# Designing an antibody Fv against a FeoA-like protein

The target is the ferrous iron transporter FeoA-like domain-containing protein from Burkholderiales.

Target sequence (residues written without a prefix): MLLNDLPDGAHATVTRVVSSSKEVDAVSLRRLAELGFIPGEPVQLLRRGPGGREPLAVLIGDTMFGLRLLEAQCVEVSVEARAA

Starting Fv (heavy chain H: and light chain L:, each numbered sequentially): VH: QVQLVQSGAEVKKPGASVKVSCKASGYGVTNRAIHWVRQAPGQGLEWMGWIIISNGSKNYAQKVQGRVTMTADTSTSTAYMDLRSLRSDDTAVYYCARLEDEEGLAVWGQGTTVTVSS VL: DIVMTQTPLSLSVTPGQPASISCKSSQSLVDEFGNNALYWYLQKPGQPPQLLIYEASNRLSGVPDRFSGSGSGTDFTLKISRVEAEDVGIYYCMQLAEDPSTFGQGTKVEIK

Predicted starting complex, target first:
Amino acid sequence: MLLNDLPDGAHATVTRVVSSSKEVDAVSLRRLAELGFIPGEPVQLLRRGPGGREPLAVLIGDTMFGLRLLEAQCVEVSVEARAA
Amino acid sequence: QVQLVQSGAEVKKPGASVKVSCKASGYGVTNRAIHWVRQAPGQGLEWMGWIIISNGSKNYAQKVQGRVTMTADTSTSTAYMDLRSLRSDDTAVYYCARLEDEEGLAVWGQGTTVTVSS
Amino acid sequence: DIVMTQTPLSLSVTPGQPASISCKSSQSLVDEFGNNALYWYLQKPGQPPQLLIYEASNRLSGVPDRFSGSGSGTDFTLKISRVEAEDVGIYYCMQLAEDPSTFGQGTKVEIK
């Protein structure tokens, strides 16, 4: 599933960054990697912006970022229940 | 190609509830917000809130918070707006509209007339 | 809430003449990506609103080029270079800069 598919407040793990969108260029993908969107990284979708659109407030590591919808669509994630 | 088709007109008494449906059809993505906007007779447009069908994320206008519930059914690509404790000033045409990435509320349903009268 | 104020509230226009509608917001509509979250709609009688202009100045595909939008921040204008009979209806500005989304009061355009 993609990062922008998560409900508000949901936790997930980045599985990969995909560049299938024709509107997302190499600069945007590099920005995602610089922000910490790399495989295995825990991520949380905190909330959506006005109208249910961008920015998506996303916590990665201990830092909150505002992503564009097109950027969030490039981040593939997995959601899993875990036994401790 | 996205179309939004709404349920038919409703006549209700004060104190009742109404549930309006908005079915998305065509090649569309259910991860965009569906907004609800109403228009009382001879009046302007009033925003009521939004919901995302695929995950249930939502936000309500403060004026109707407490009386409105927005729900979704992902299997039918349908959003619902349930308005409770109806008053005569809830008489309006209720529209759903889908939020597009750049274009805002570009795709609108045909509208559902709700009449609240004693 | 962001208040959207339209002027005039009513226009009576001779066919082929220009029309201009102002929309002023109580606060800036520039979002954190630098875009003006301002949209113009036409509502023809008996129809839902239809989008004309998105993000202040971008004409939606299929909208005639006689429609243009301009402005930034708090002051926005919709212009119709030559009003035609099919342009009759109520024009609304709307903002998506914050929830609740809000509309102007509407501007009724008629042919005289």

All structures and binding effects described here are computed predictions, and none was measured experimentally.

## Round 1

What does H:E102N/L:A97P do to the starting design?

Predicted affinity falls sharply, and both mutations are dropped. H:E102 in CDR-H3 only grazes target R53, as L:A97 in CDR-L3 does target P50. The variant has no reliable bound model, so lost negative charge and a proline-distorted loop are only possible explanations.

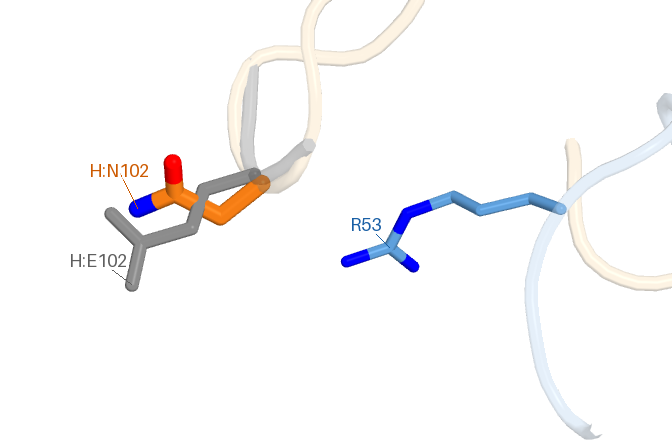
H:E102N overlaid on the earlier pose near R53, with the old side chain gray, the new one orange and the target blue. Dashes in these pictures mark polar contacts in a single prediction; the discussion ignores those that don't recur across predictions.

## Round 2

How does H:W50L/H:L99E fare?

It is predicted to bind far worse, so the starting design stays. H:W50 in CDR-H2 lies against G51 and G52, and H:L99 in CDR-H3 against R53. Glycines expose backbone that a broad ring covers well, and leucine may be too small for this. However, the variant cannot be placed confidently, and either mutation could be responsible.

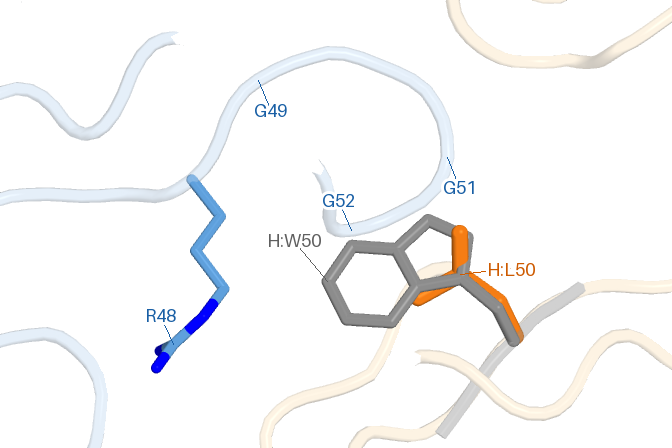
H:W50L superimposed on the earlier pose, beside target R48, G49, G51 and G52.

## Round 3

What follows from H:D101G/L:E98Q?

Predicted affinity falls, and the pair is discarded. H:D101 in CDR-H3 rests on L69 and hydrogen-bonds to R53 through its own backbone, whereas glycine merely brushes R53. Position L:98 in CDR-L3 skims P50 either way. R53 gains a salt bridge with L:D31 and packing from L:L96, but these apparently do not offset the lost contacts or a looser loop.

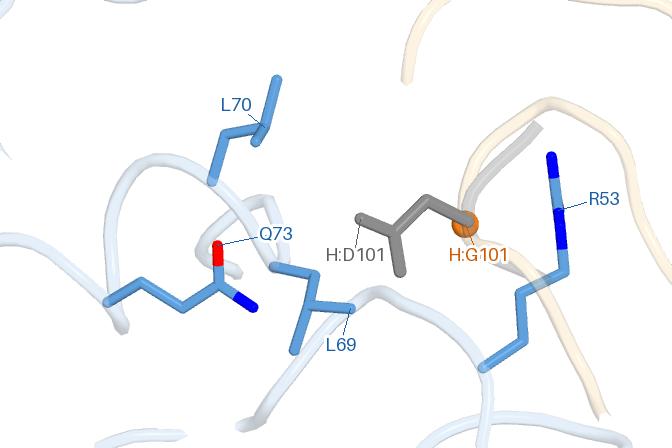
H:D101G with target R53, L69, L70 and Q73.

## Round 4

Does L:F33H/L:E98I change predicted binding?

Yes, this variant is predicted to bind worse and is set aside. L:F33 in CDR-L1 spreads across E54, P55 and R68, while L:E98 hardly reaches P50. A smaller, more polar histidine may cover that surface less well, although the variant's pose is too uncertain to tell.

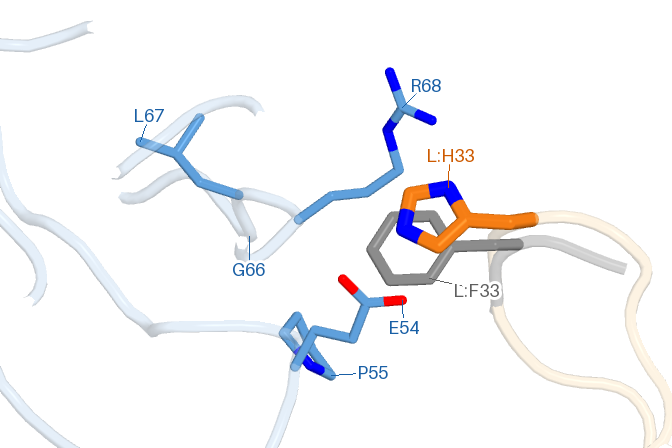
L:F33H beside target E54, P55 and R68.

## Round 5

What happens with H:N31S/L:E98Q?

Predicted affinity is about the same, and neither mutation is kept. H:N31 in CDR-H1 hydrogen-bonds to D5, whereas the shorter serine only grazes N4 and D5. L:Q98 stays at the fringe of P50. This suggests that neither the D5 hydrogen bond nor the charge at L:98 is essential.

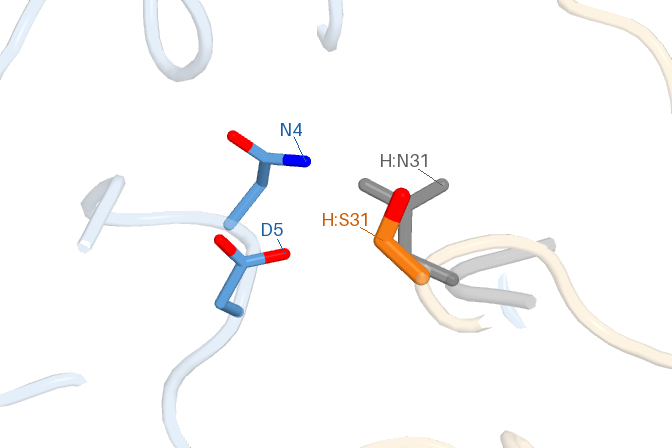
H:N31S next to target N4 and D5.

## Round 6

How does H:N55V/L:F33R compare with the best design so far?

It is predicted to bind about equally well and is not adopted. H:N55 in CDR-H2 hydrogen-bonds to the L6 backbone and touches P7, while valine leans on D5 instead. Arginine at L:33 keeps the packing against E54 and R68 but loses P55. It forms a salt bridge with E54 while approaching the positive R53, so attraction and repulsion may cancel.

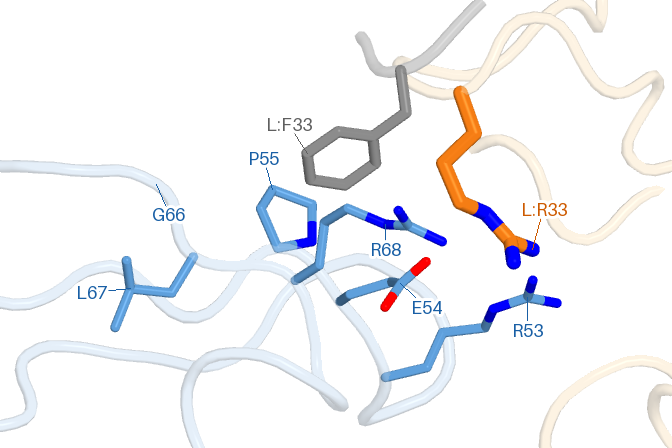
L:F33R among target R53, E54, P55 and R68.

## Round 7

What is the effect of H:T30L/L:L96M?

Predicted affinity holds steady, so the starting design remains. Neither residue at H:30 in CDR-H1 makes lasting contact with the target. In CDR-L3, methionine exchanges leucine's faint touch on P50 for packing against G51. Meanwhile L:E55 comes near the similarly charged E54, which might offset any benefit.

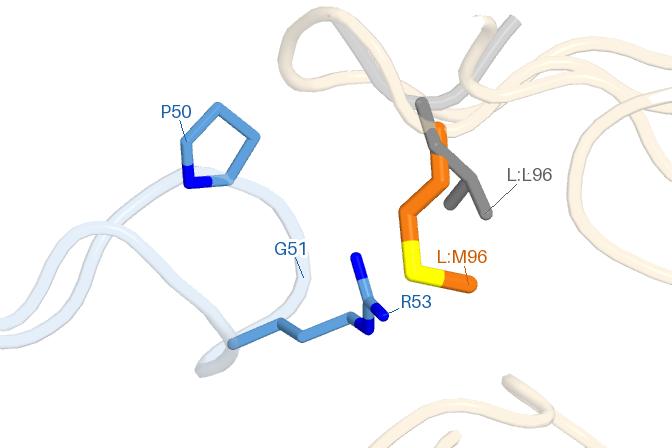
L:L96M with target P50, G51 and R53.

## Round 8

Where does H:N31S/L:D99F lead?

Predicted affinity falls steeply, and the pair is rejected. H:N31 originally bonds to D5, while L:D99 in CDR-L3 sits against P50 and hydrogen-bonds to the G51 backbone. No dependable pose emerges for the variant. Since H:N31S is tolerated in round 5, suspicion falls on the bulky phenylalanine, whose side chain cannot make that backbone bond.

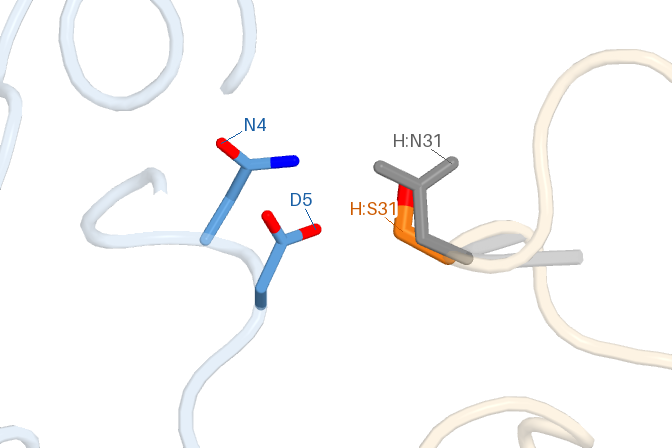
H:N31S overlaid on the earlier pose, near target N4 and D5.

## Round 9

Does H:R32Y/H:N55L make a difference?

Predicted affinity is essentially unchanged, and neither mutation carries forward. H:R32 in CDR-H1 only skirts L69 and Q73, whereas tyrosine settles against L69. Leucine at H:55 gives up the hydrogen bond to L6 but lies along D5, L6 and P7. Added packing may balance the lost polar contact.

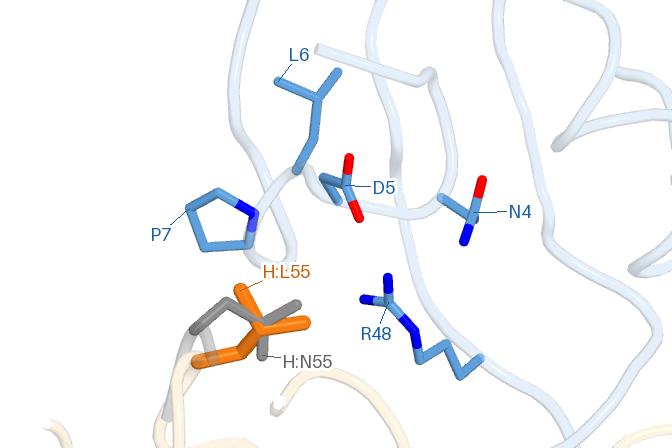
H:N55L alongside target D5, L6 and P7.

## Round 10

What does H:A33R do on its own?

The variant is predicted to bind far worse and is dropped. H:A33 in CDR-H1 sits just within reach of G51 and G52. The new pose is unresolved, but a long, positive arginine probably crowds this target loop, which is already flanked by R48 and R53.

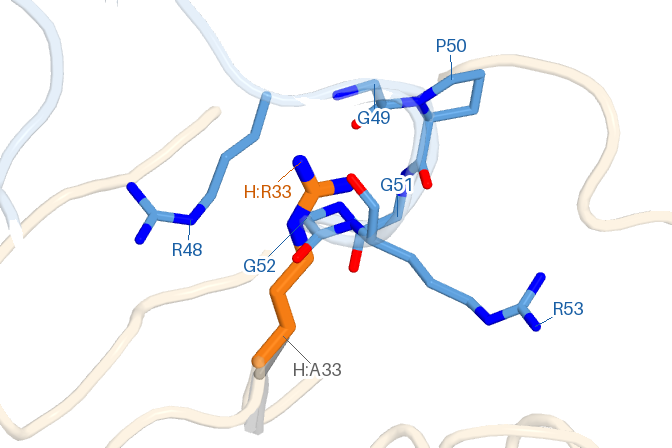
H:A33R superimposed on the earlier pose, with target residues R48 through R53.

## Round 11

How does the design respond to H:L99P/L:F33R?

Its predicted affinity falls a long way, so neither mutation stays. H:L99 normally supports R53, and L:F33 covers E54, P55 and R68, but their replacements cannot be located reliably. L:F33R is tolerated in round 6, making proline the likelier cause: it removes the leucine side chain and constrains the CDR-H3 backbone.

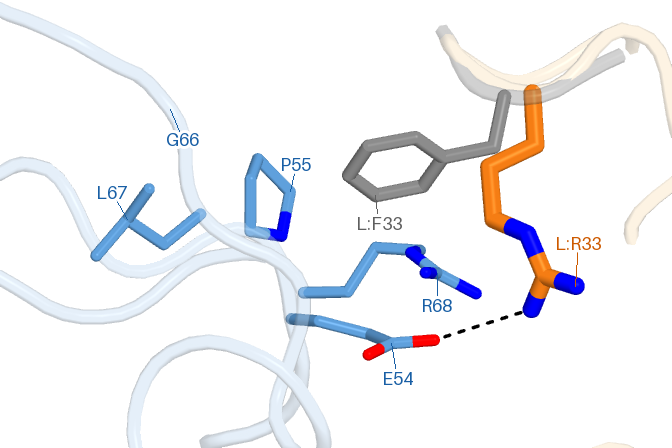
L:F33R near target E54, P55 and R68.

## Round 12

What about H:S57M/L:F33R?

This pair is predicted to bind much worse and is discarded. H:S57 in CDR-H2 hydrogen-bonds to D8, and the L:F33 ring again gives way beside P55. With no trustworthy pose, the cause is uncertain. Given round 6, methionine's bulk and poor hydrogen bonding are plausible reasons.

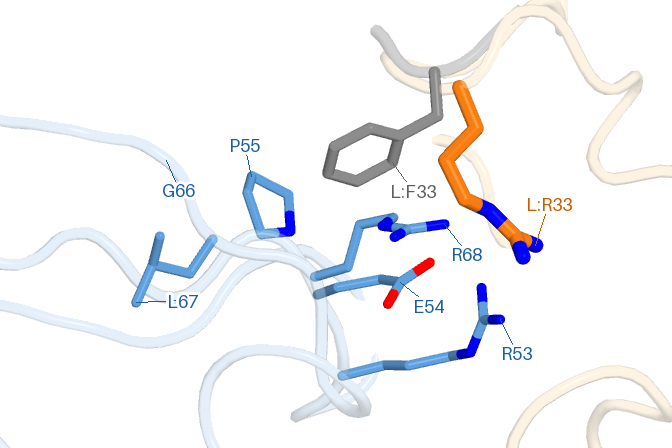
L:F33R overlaid on the earlier pose, beside target R53, E54, P55 and R68.

## Round 13

What comes of H:V29A alone?

Predicted affinity rises, making this the best design so far. Neither valine nor alanine at this CDR-H1 position contacts the target consistently, so contacts do not explain the gain. The smaller side chain may let the loop settle differently. H:V29A carries forward.

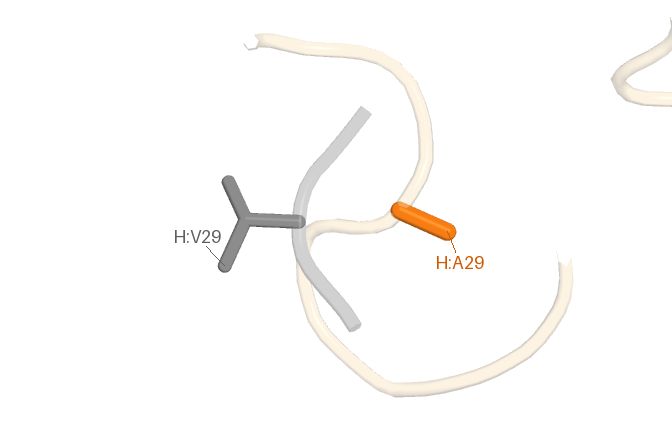
H:V29A, with no target residue close enough to draw.

## Round 14

What does H:D101L/L:N35D do on top of H:V29A?

The variant is predicted to bind better, and both mutations are kept. Leucine at H:101 gives up the backbone hydrogen bond to R53 but extends the packing from L69 to L70 and Q73. In CDR-L1, L:N35 scarcely meets R68, whereas aspartate forms a salt bridge with it, despite lying near the negative E54.

Elsewhere, relative to the H:V29A model, H:N31 gains packing and a hydrogen bond with D5, and H:L99 reaches L69. H:R32 leaves L69, and H:S57 stops bonding to D8. Matching leucine to a nonpolar patch and aspartate to an arginine could both help, but their contributions cannot be separated.

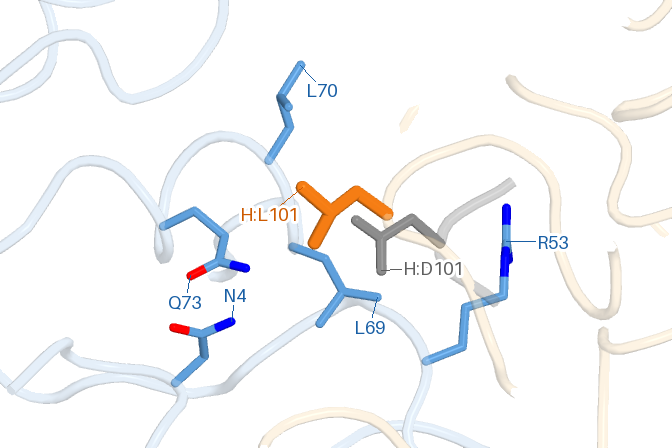
H:D101L with target R53, L69, L70 and Q73.

## Round 15

Does L:A37V shift the prediction?

Predicted affinity stays level, so alanine is retained. Valine at this CDR-L1 position turns a glancing contact with R53 into firmer packing, while H:L99 loses L69. One contact may simply be traded for another.

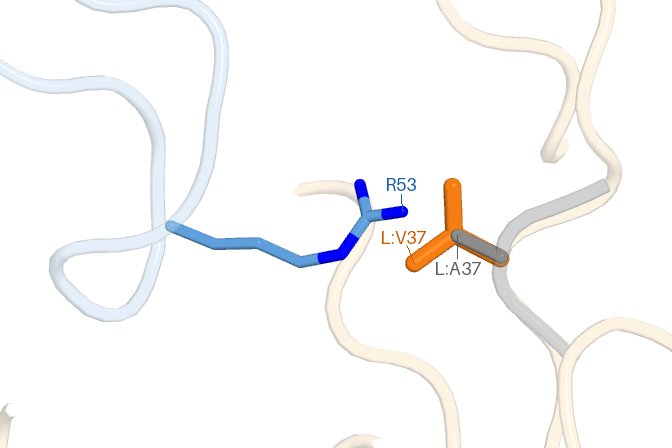
L:A37V beside target R53.

## Round 16

How does H:S57N/L:Y39Q turn out?

It is predicted to bind worse than the best design so far and is dropped. H:S57 now only brushes D8 and R48, and asparagine restores a hydrogen bond to D8. However, L:Y39 in CDR-L1 hydrogen-bonds to R53, and the shorter glutamine makes no stable target contact. H:L99 also loses L69. The bond to R53 may matter more than the one to D8.

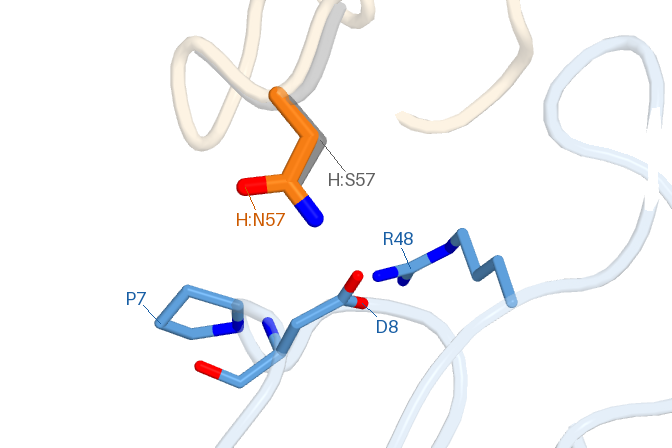
H:S57N near target P7, D8 and R48.

## Round 17

What results from H:N31H/H:L99Y?

Predicted affinity falls sharply, and the pair is rejected. The direct contacts do not explain this: histidine still bonds to D5, and tyrosine still meets R53 and L69. Elsewhere, the L:L96 backbone gains a hydrogen bond to R53, but L:Y39 loses its own, H:L101 leaves Q73, and L:F33 leaves G66. The larger rings may displace neighboring parts of the interface.

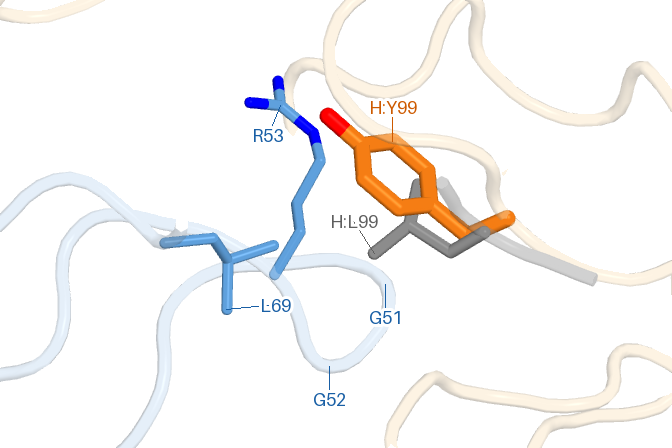
H:L99Y among target G51, G52, R53 and L69.

## Round 18

What happens with H:S57T/L:D99E?

Predicted affinity rises, and both mutations are kept. Threonine, like serine, lightly touches D8 and R48, and it also grazes P7. Glutamate preserves aspartate's packing on P50 and hydrogen bond to the G51 backbone. H:L99 gains G52 and loses L69. A subtle change of fit is possible, but these similar contacts offer no clear explanation.

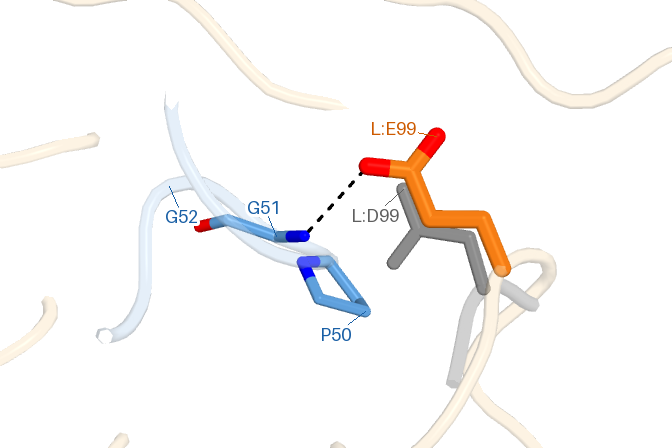
L:D99E with target P50, G51 and G52.

## What this target wants from a binder

The best design overall carries H:V29A/H:S57T/H:D101L/L:N35D/L:D99E. It is predicted to bind far better than the start, with a confidently modelled interface.

Final sequence: VH: QVQLVQSGAEVKKPGASVKVSCKASGYGATNRAIHWVRQAPGQGLEWMGWIIISNGTKNYAQKVQGRVTMTADTSTSTAYMDLRSLRSDDTAVYYCARLELEEGLAVWGQGTTVTVSS VL: DIVMTQTPLSLSVTPGQPASISCKSSQSLVDEFGDNALYWYLQKPGQPPQLLIYEASNRLSGVPDRFSGSGSGTDFTLKISRVEAEDVGIYYCMQLAEEPSTFGQGTKVEIK

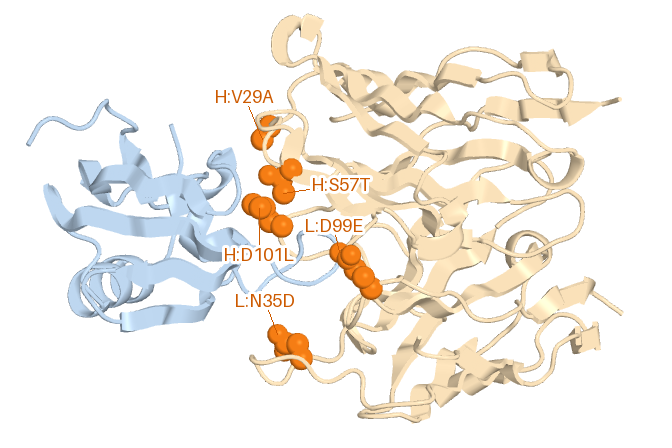
The final complex, with the target pale blue, the binder pale orange and side chains that differ from the start as orange spheres.

The predictions favor a close fit around the target loop from P50 to R53. H:W50 covers its glycines with a broad ring, H:H35 and the acidic L:E99 hydrogen-bond to the G51 backbone, and leucine at H:99 lies against G52 and R53. Small alanines are favored at H:33, beside this loop, and at H:29, away from the target.

The target's arginines are best modelled with acidic and aromatic partners. R53 pairs with L:D31 and L:E55 and hydrogen-bonds to L:Y39, while R68 pairs with L:D35 and rests against L:F33. These acids also lie near E54, so more negative charge may not help. Leucine at H:101 appears to suit the L69 and L70 patch, though its predicted gain is shared with L:N35D.

Hydrogen bonds from H:31, H:55 and H:57 to the stretch from D5 to D8 seem more negotiable. The predictions argue most directly against arginine at H:33. Paired mutations also suggest avoiding a smaller residue at H:50 or L:39, glycine at H:101, bulky nonpolar residues at H:57 or L:99, and glutamate, proline or tyrosine at H:99.